The target is a DUF3088 domain-containing protein from Corallococcus exercitus.

Target sequence: MDTDILFLLKPDFQDAGDEARYFCPSCAYVEGVLGFYPRLRDVVQVRYVDYARPRPAIVELLGEGNQGCPVLVLAPHSRTNKPEWVREHGAHRFITDKVAISQYLAEQHGVGIPH

Starting nanobody, numbered sequentially along the chain: QVQLVESGGGLVQAGDSLRLSCAASGRTSSDQSMAWFRQAPGKEREFVAAIRTLTGRTYYADSVRGRFTISKDNAKNTVNLRMNSLKSEDTAIYYCAASQDEDSGGGEEEEYYHYWGQGTQVTVSS

Structure prediction before any mutation:
């Protein structure tokens, strides 16, 4: 509630009609940022969800149309100098682009800026 | 803000091929879903095909699998639908759609797409 929530897909999921295992490339991008700057996990609540839809934890906050991952749900008092990153659903504000999410993390937490 | 413009529709005979193009402009993500939907007269709009822009992974409705091919051209920022072996039941307005969300799965539901084109008519005569 008082920290931003980052939703990521659990890796190693199956897709319909296929026995192969997959991971979400955009989530992997954000995982890499968390791997480079582990202290981010102390200031952002990282939550992992299953691939299959519906994704109840996300739907509850953002509705069925905004279940994509990665997604960063902003705490009520979070602010950014880049309002163009921010989407809204009800009272919730969120960011859905992996590059925008990493830029937001750099802005807010002083980690490296994506090159 | 993404803007989508379809082209390539027209009148063809059953058995013919046709290629639709969707040009995307504005702010885009390297990893999003882009799709084609279609709406026949008196019917609800239905999913046709989707592609993930980063990996190129494709998804098809059962009714078009094996006949239609969705592809992307990153240099031109376009998504194309090549339609082979066209049937009268393929007659519809074809819409290009794009998600704003990044996701590793193909979305067959309209609510997964946030940007929509104006549509292009495809008419298949017998």

All structures and outcomes here come from computational prediction rather than measurement, so real binding may differ.

With T55->P in place in the binder's CDR2, predicted binding falls sharply. T55 only grazes the target's P25, and proline makes no lasting contact. The neighboring binder residue L54 also loses its packing against P25, which suggests that proline's constrained backbone distorts the loop. New salt bridges elsewhere do not compensate, and the starting design remains the template.

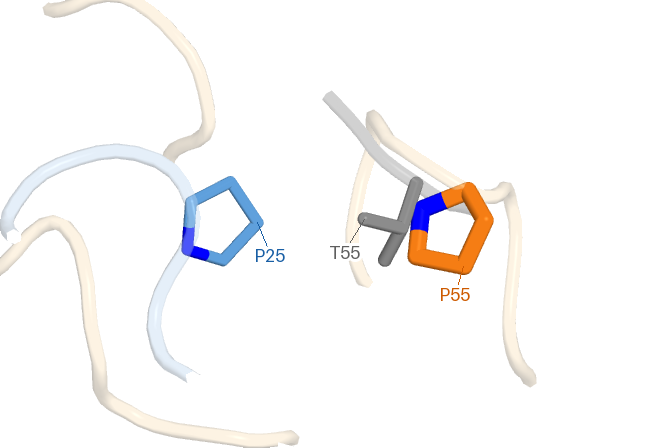
T55->P near the target's P25, with the old side chain in gray, the new one in orange and target residues in blue. Throughout, dashed lines are the polar contacts of just the one model drawn; some don't hold up in repeat predictions, and the text doesn't count them.

The Y112->Q substitution in CDR3 is predicted to be neutral with respect to affinity. Glutamine lies against the target's R53 as tyrosine does, so this contact apparently needs no aromatic ring. The template keeps Y112.

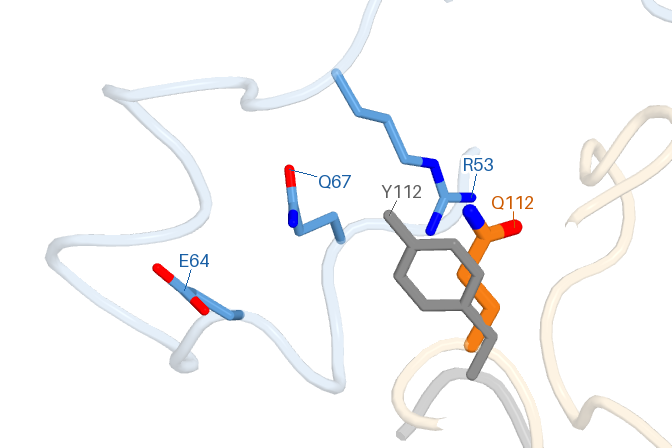
Y112->Q with the target's R53, E64 and Q67.

The next candidate, D103->I in CDR3, is probably far looser than the template. The aspartate forms salt bridges with the target's R53 and R55 and rests against G68. With isoleucine, the complex cannot be modelled reliably, so its contacts are unknown. A hydrocarbon side chain probably leaves those arginines without a needed partner, and D103 stays.

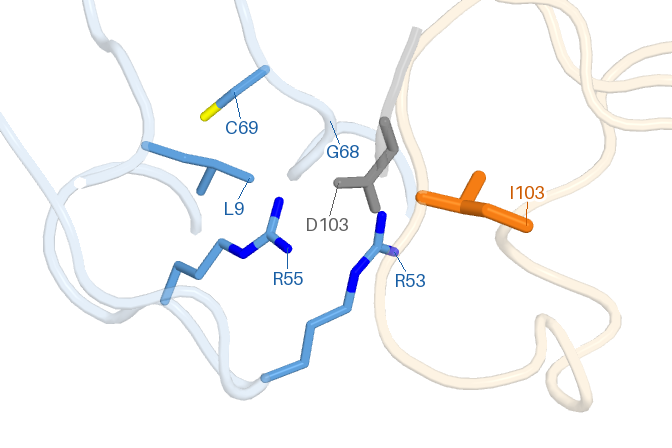
D103->I, laid onto the template's pose, with the target's L9, R53, R55, G68 and C69.

With R27->P in place in CDR1, predicted binding stays level. Neither residue holds a contact with the target, and the loop seems to tolerate proline here. The substitution is not carried forward.

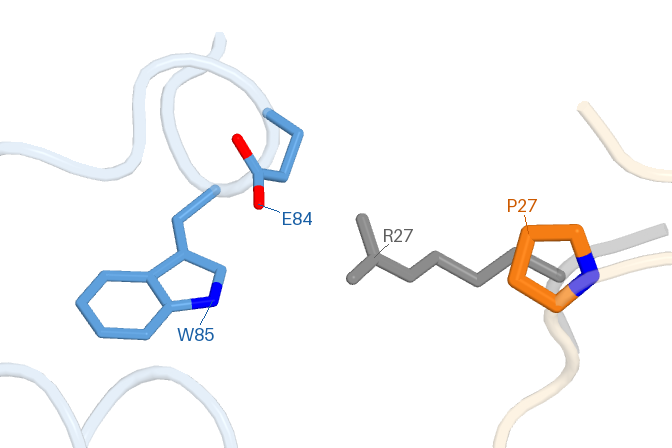
R27->P with the target's E84 and W85.

The G107->V substitution in CDR3 is expected to enhance affinity. Neither residue engages the target, but contacts shift elsewhere. The binder's D101 gains a salt bridge with the target's R53, and the backbone of binder S104 hydrogen bonds to target Y51. Binder E111 also loses its close approach to the like-charged target E64. Valine may act indirectly, by restricting a flexible, glycine-rich loop. This candidate becomes the template.

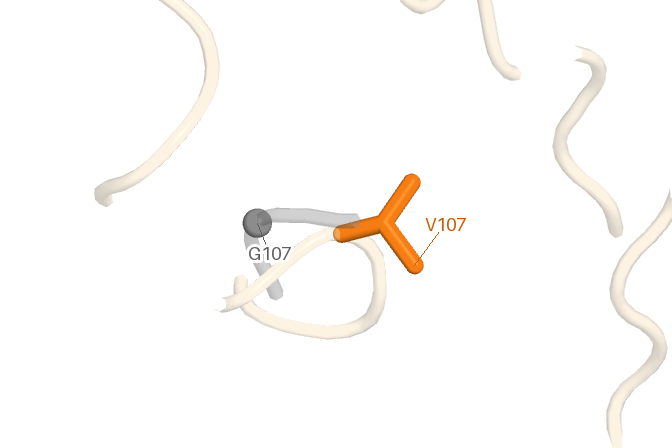
G107->V, with no target residue close enough to be drawn.

Changing E102->F in CDR3 probably makes the complex much looser than the template's. The glutamate fits against the target's S26, D97 and K98, forming a salt bridge with K98 and a hydrogen bond to its backbone. Phenylalanine yields no dependable model of the complex. Its bulky ring cannot make such polar bonds and is likely a poor fit for this site, so E102 stays.

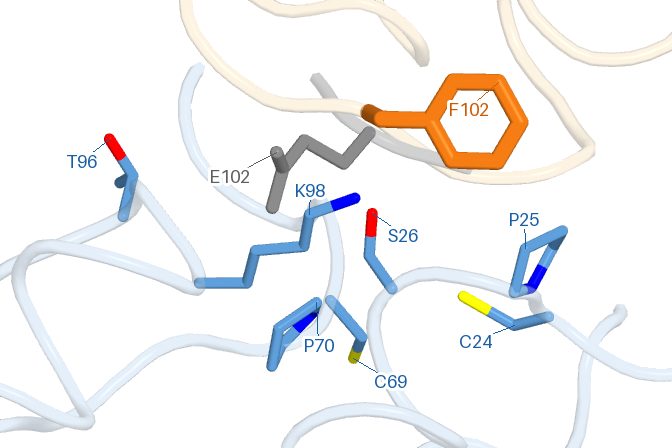
E102->F with target residues including S26, P70, T96 and K98.

With Y112->I in place in CDR3, predicted binding rises. Isoleucine only brushes the target's R53, where tyrosine packs against it, so direct contact does not explain the gain. The binder's D101 trades a salt bridge with R53 for one with target R87, and binder D103 also lets go of R53. Meanwhile, binder S29 and E102 gain hydrogen bonds to target D97 and S26, respectively. Since glutamine was neutral on the earlier template, the benefit may reflect isoleucine's particular shape more than removal of the ring. I112 joins V107 in the template.

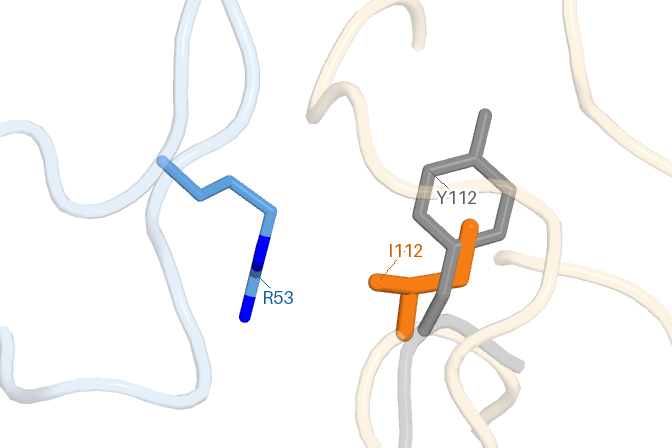
Y112->I beside the target's R53.

The S30->Y substitution in CDR1 is predicted to reduce affinity. Serine hydrogen bonds to the target's K98, whereas tyrosine finds no stable contact, and the adjacent binder S29 loses its bond to target D97. The larger side chain probably cannot place its hydroxyl where the lysine needs it. The template is unchanged.

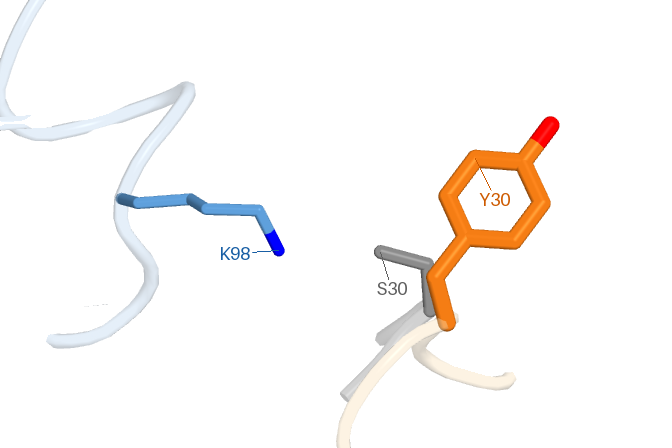
S30->Y beside the target's K98.

The candidate carrying G105->W in CDR3 is probably a looser binder than the template. Glycine sits at the fringe of the target's Y51, R53 and R55, and tryptophan packs against Y51 and R53. The binder's D103 gains contacts too, but binder R57 and Y59 lose their polar bonds to target D15, and binder S29 loses its bond to target D97. Accommodating the ring may shift the whole binder, so that local gains cost more elsewhere. G105 is retained.

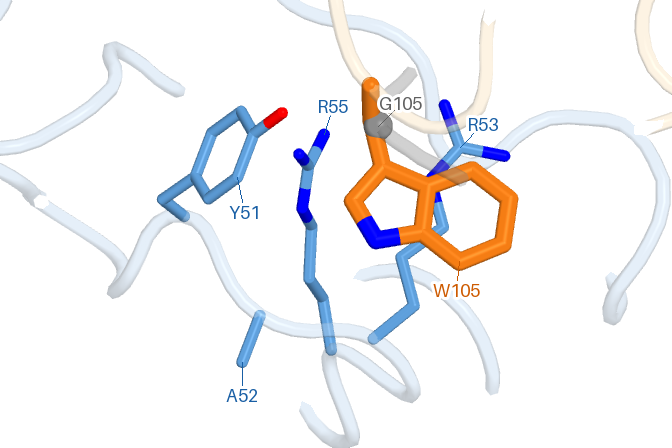
G105->W with the target's Y51, A52, R53 and R55.

With E109->T in place in CDR3, computed binding is essentially unchanged. Neither side chain has a persistent partner on the target, so this negative charge appears dispensable. The template keeps E109.

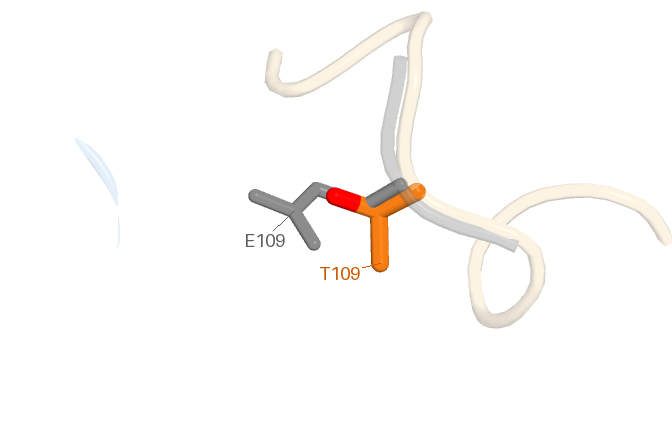
E109->T, with no target residue near enough to be shown.

The D31->T substitution in CDR1 is expected to reduce affinity greatly. Aspartate hydrogen bonds to S26 in a target helix, while threonine makes no sustained contact. The binder's S29, S30 and Q100 also lose their hydrogen bonds to target D97, K98 and R87, respectively. D31 may therefore help seat the surrounding loops, and it stays.

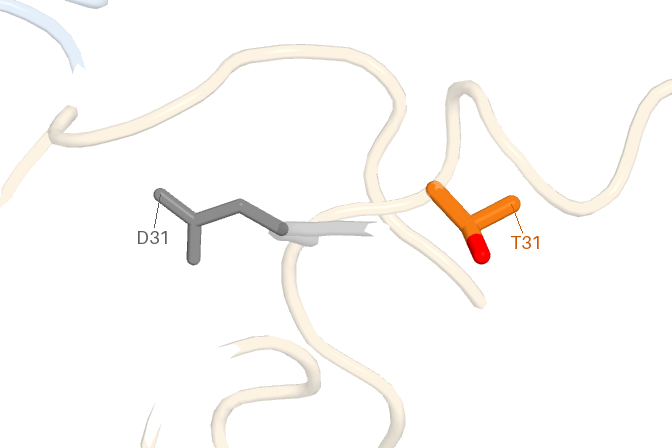
D31->T, with the earlier binder laid onto the new pose and no target residue close enough to be drawn.

At the same position, D31->N is probably far looser than the template. Asparagine nearly matches aspartate in shape, yet it only skims the target's S26 and K98. Some contacts form elsewhere, but the binder's R57 and Y59 lose part of their hold on target D15. Taken with threonine, this suggests that the position needs the charged carboxylate, a strong hydrogen bond acceptor that also suits the nearby K98. The template again keeps D31.

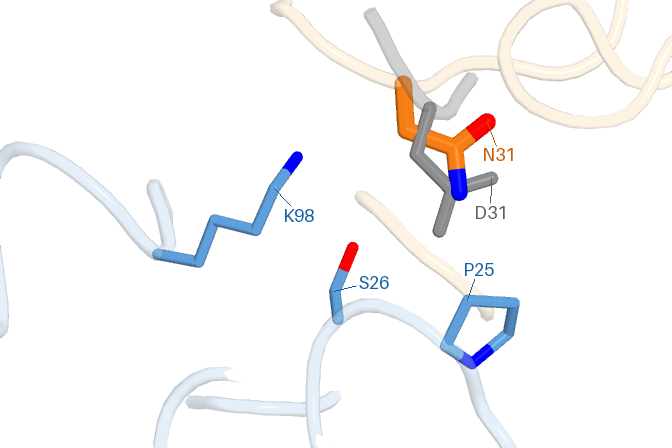
D31->N with the target's P25, S26 and K98.

With S30->D in place in CDR1, predicted binding rises. The serine's hydrogen bond to the target's K98 becomes a salt bridge. This probably outweighs the hydrogen bonds lost between binder S29 and target D97 and between binder Q100 and target R87. Unlike tyrosine, aspartate is compact and complements the lysine's charge. D30 enters the template.

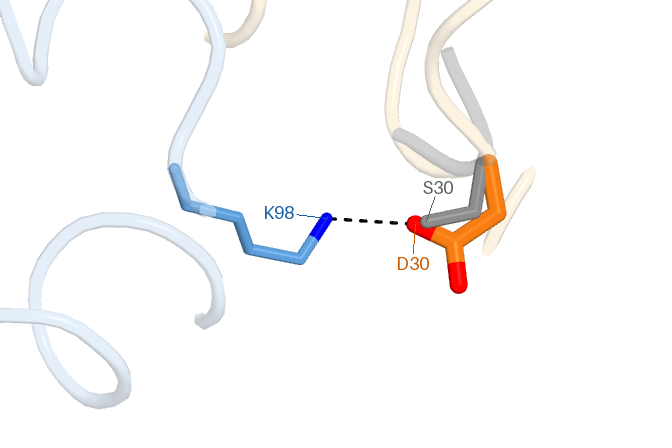
S30->D beside the target's K98.

The R57->W substitution in CDR2 is predicted to weaken affinity severely. Arginine forms salt bridges with the target's D15 and D18, hydrogen bonds to Y22 and the D15 backbone, and packs against D15 and Y22. Tryptophan retains only the packing on Y22. An aromatic surface seems unable to replace a positive charge at this acidic loop, and R57 stays.

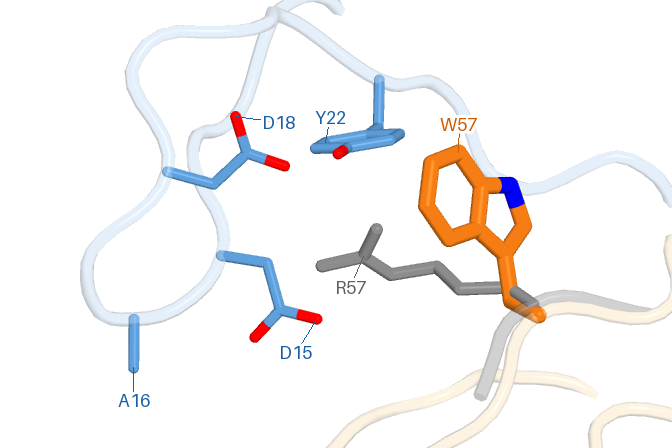
R57->W with the target's D15, A16, D18 and Y22.

The E102->Q candidate in CDR3 is probably indistinguishable from the template in binding strength. Glutamine gives up the salt bridge with the target's K98 but keeps the hydrogen bonds to S26 and the K98 backbone. It also turns a like-charge encounter with target D97 into a hydrogen bond. These changes plausibly cancel. Read alongside phenylalanine, this suggests that shape and hydrogen bonding matter more here than charge. The template keeps E102.

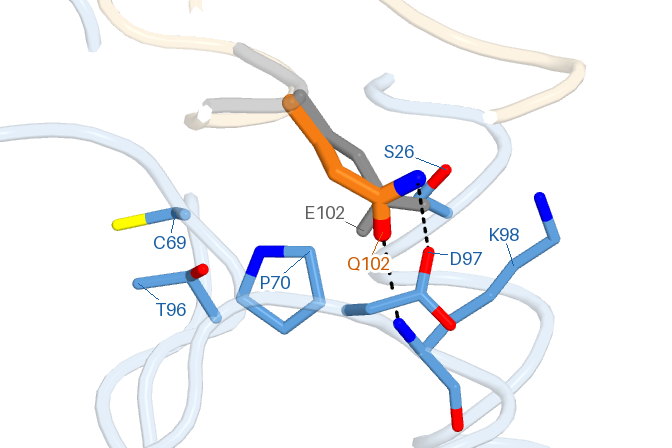
E102->Q with target residues including S26, D97 and K98.

The best design overall combines S30->D, G107->V and Y112->I. It is predicted to bind far better than the starting nanobody, and its interface is modelled with confidence.

Final sequence: QVQLVESGGGLVQAGDSLRLSCAASGRTSDDQSMAWFRQAPGKEREFVAAIRTLTGRTYYADSVRGRFTISKDNAKNTVNLRMNSLKSEDTAIYYCAASQDEDSGGVEEEEIYHYWGQGTQVTVSS

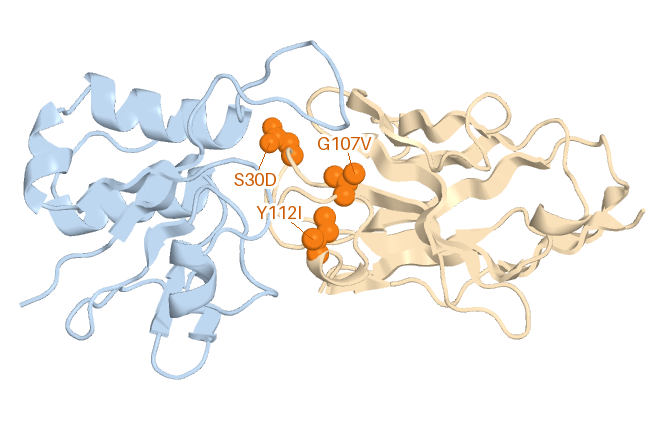
The final complex, with the target in pale blue, the binder in pale orange and side chains that differ from the start as orange spheres.

For this target, the predictions favor a binder that matches separate patches of charge. In CDR1, aspartate is preferred at 30, facing the target's K98, and at 31, facing its S26. In CDR2, arginine at 57 serves the target's D15, D18 and Y22, with support from binder Y59, while binder L54 covers target P25. In CDR3, position 102 needs a slender polar side chain, glutamate or glutamine, among the target's S26, D97 and K98. Position 103 favors aspartate beside target R55. The binder's D101 and E111 also pair with target R87 and R53, though neither position is varied here. Branched hydrophobic residues at binder positions 107 and 112 appear to help indirectly.

The predictions argue against proline at binder position 55, isoleucine at 103, neutral replacements for D31, and large aromatic rings at 30, 57, 102 or 105. Added packing seems to be worth little when it disturbs the polar contacts that hold the binder in place.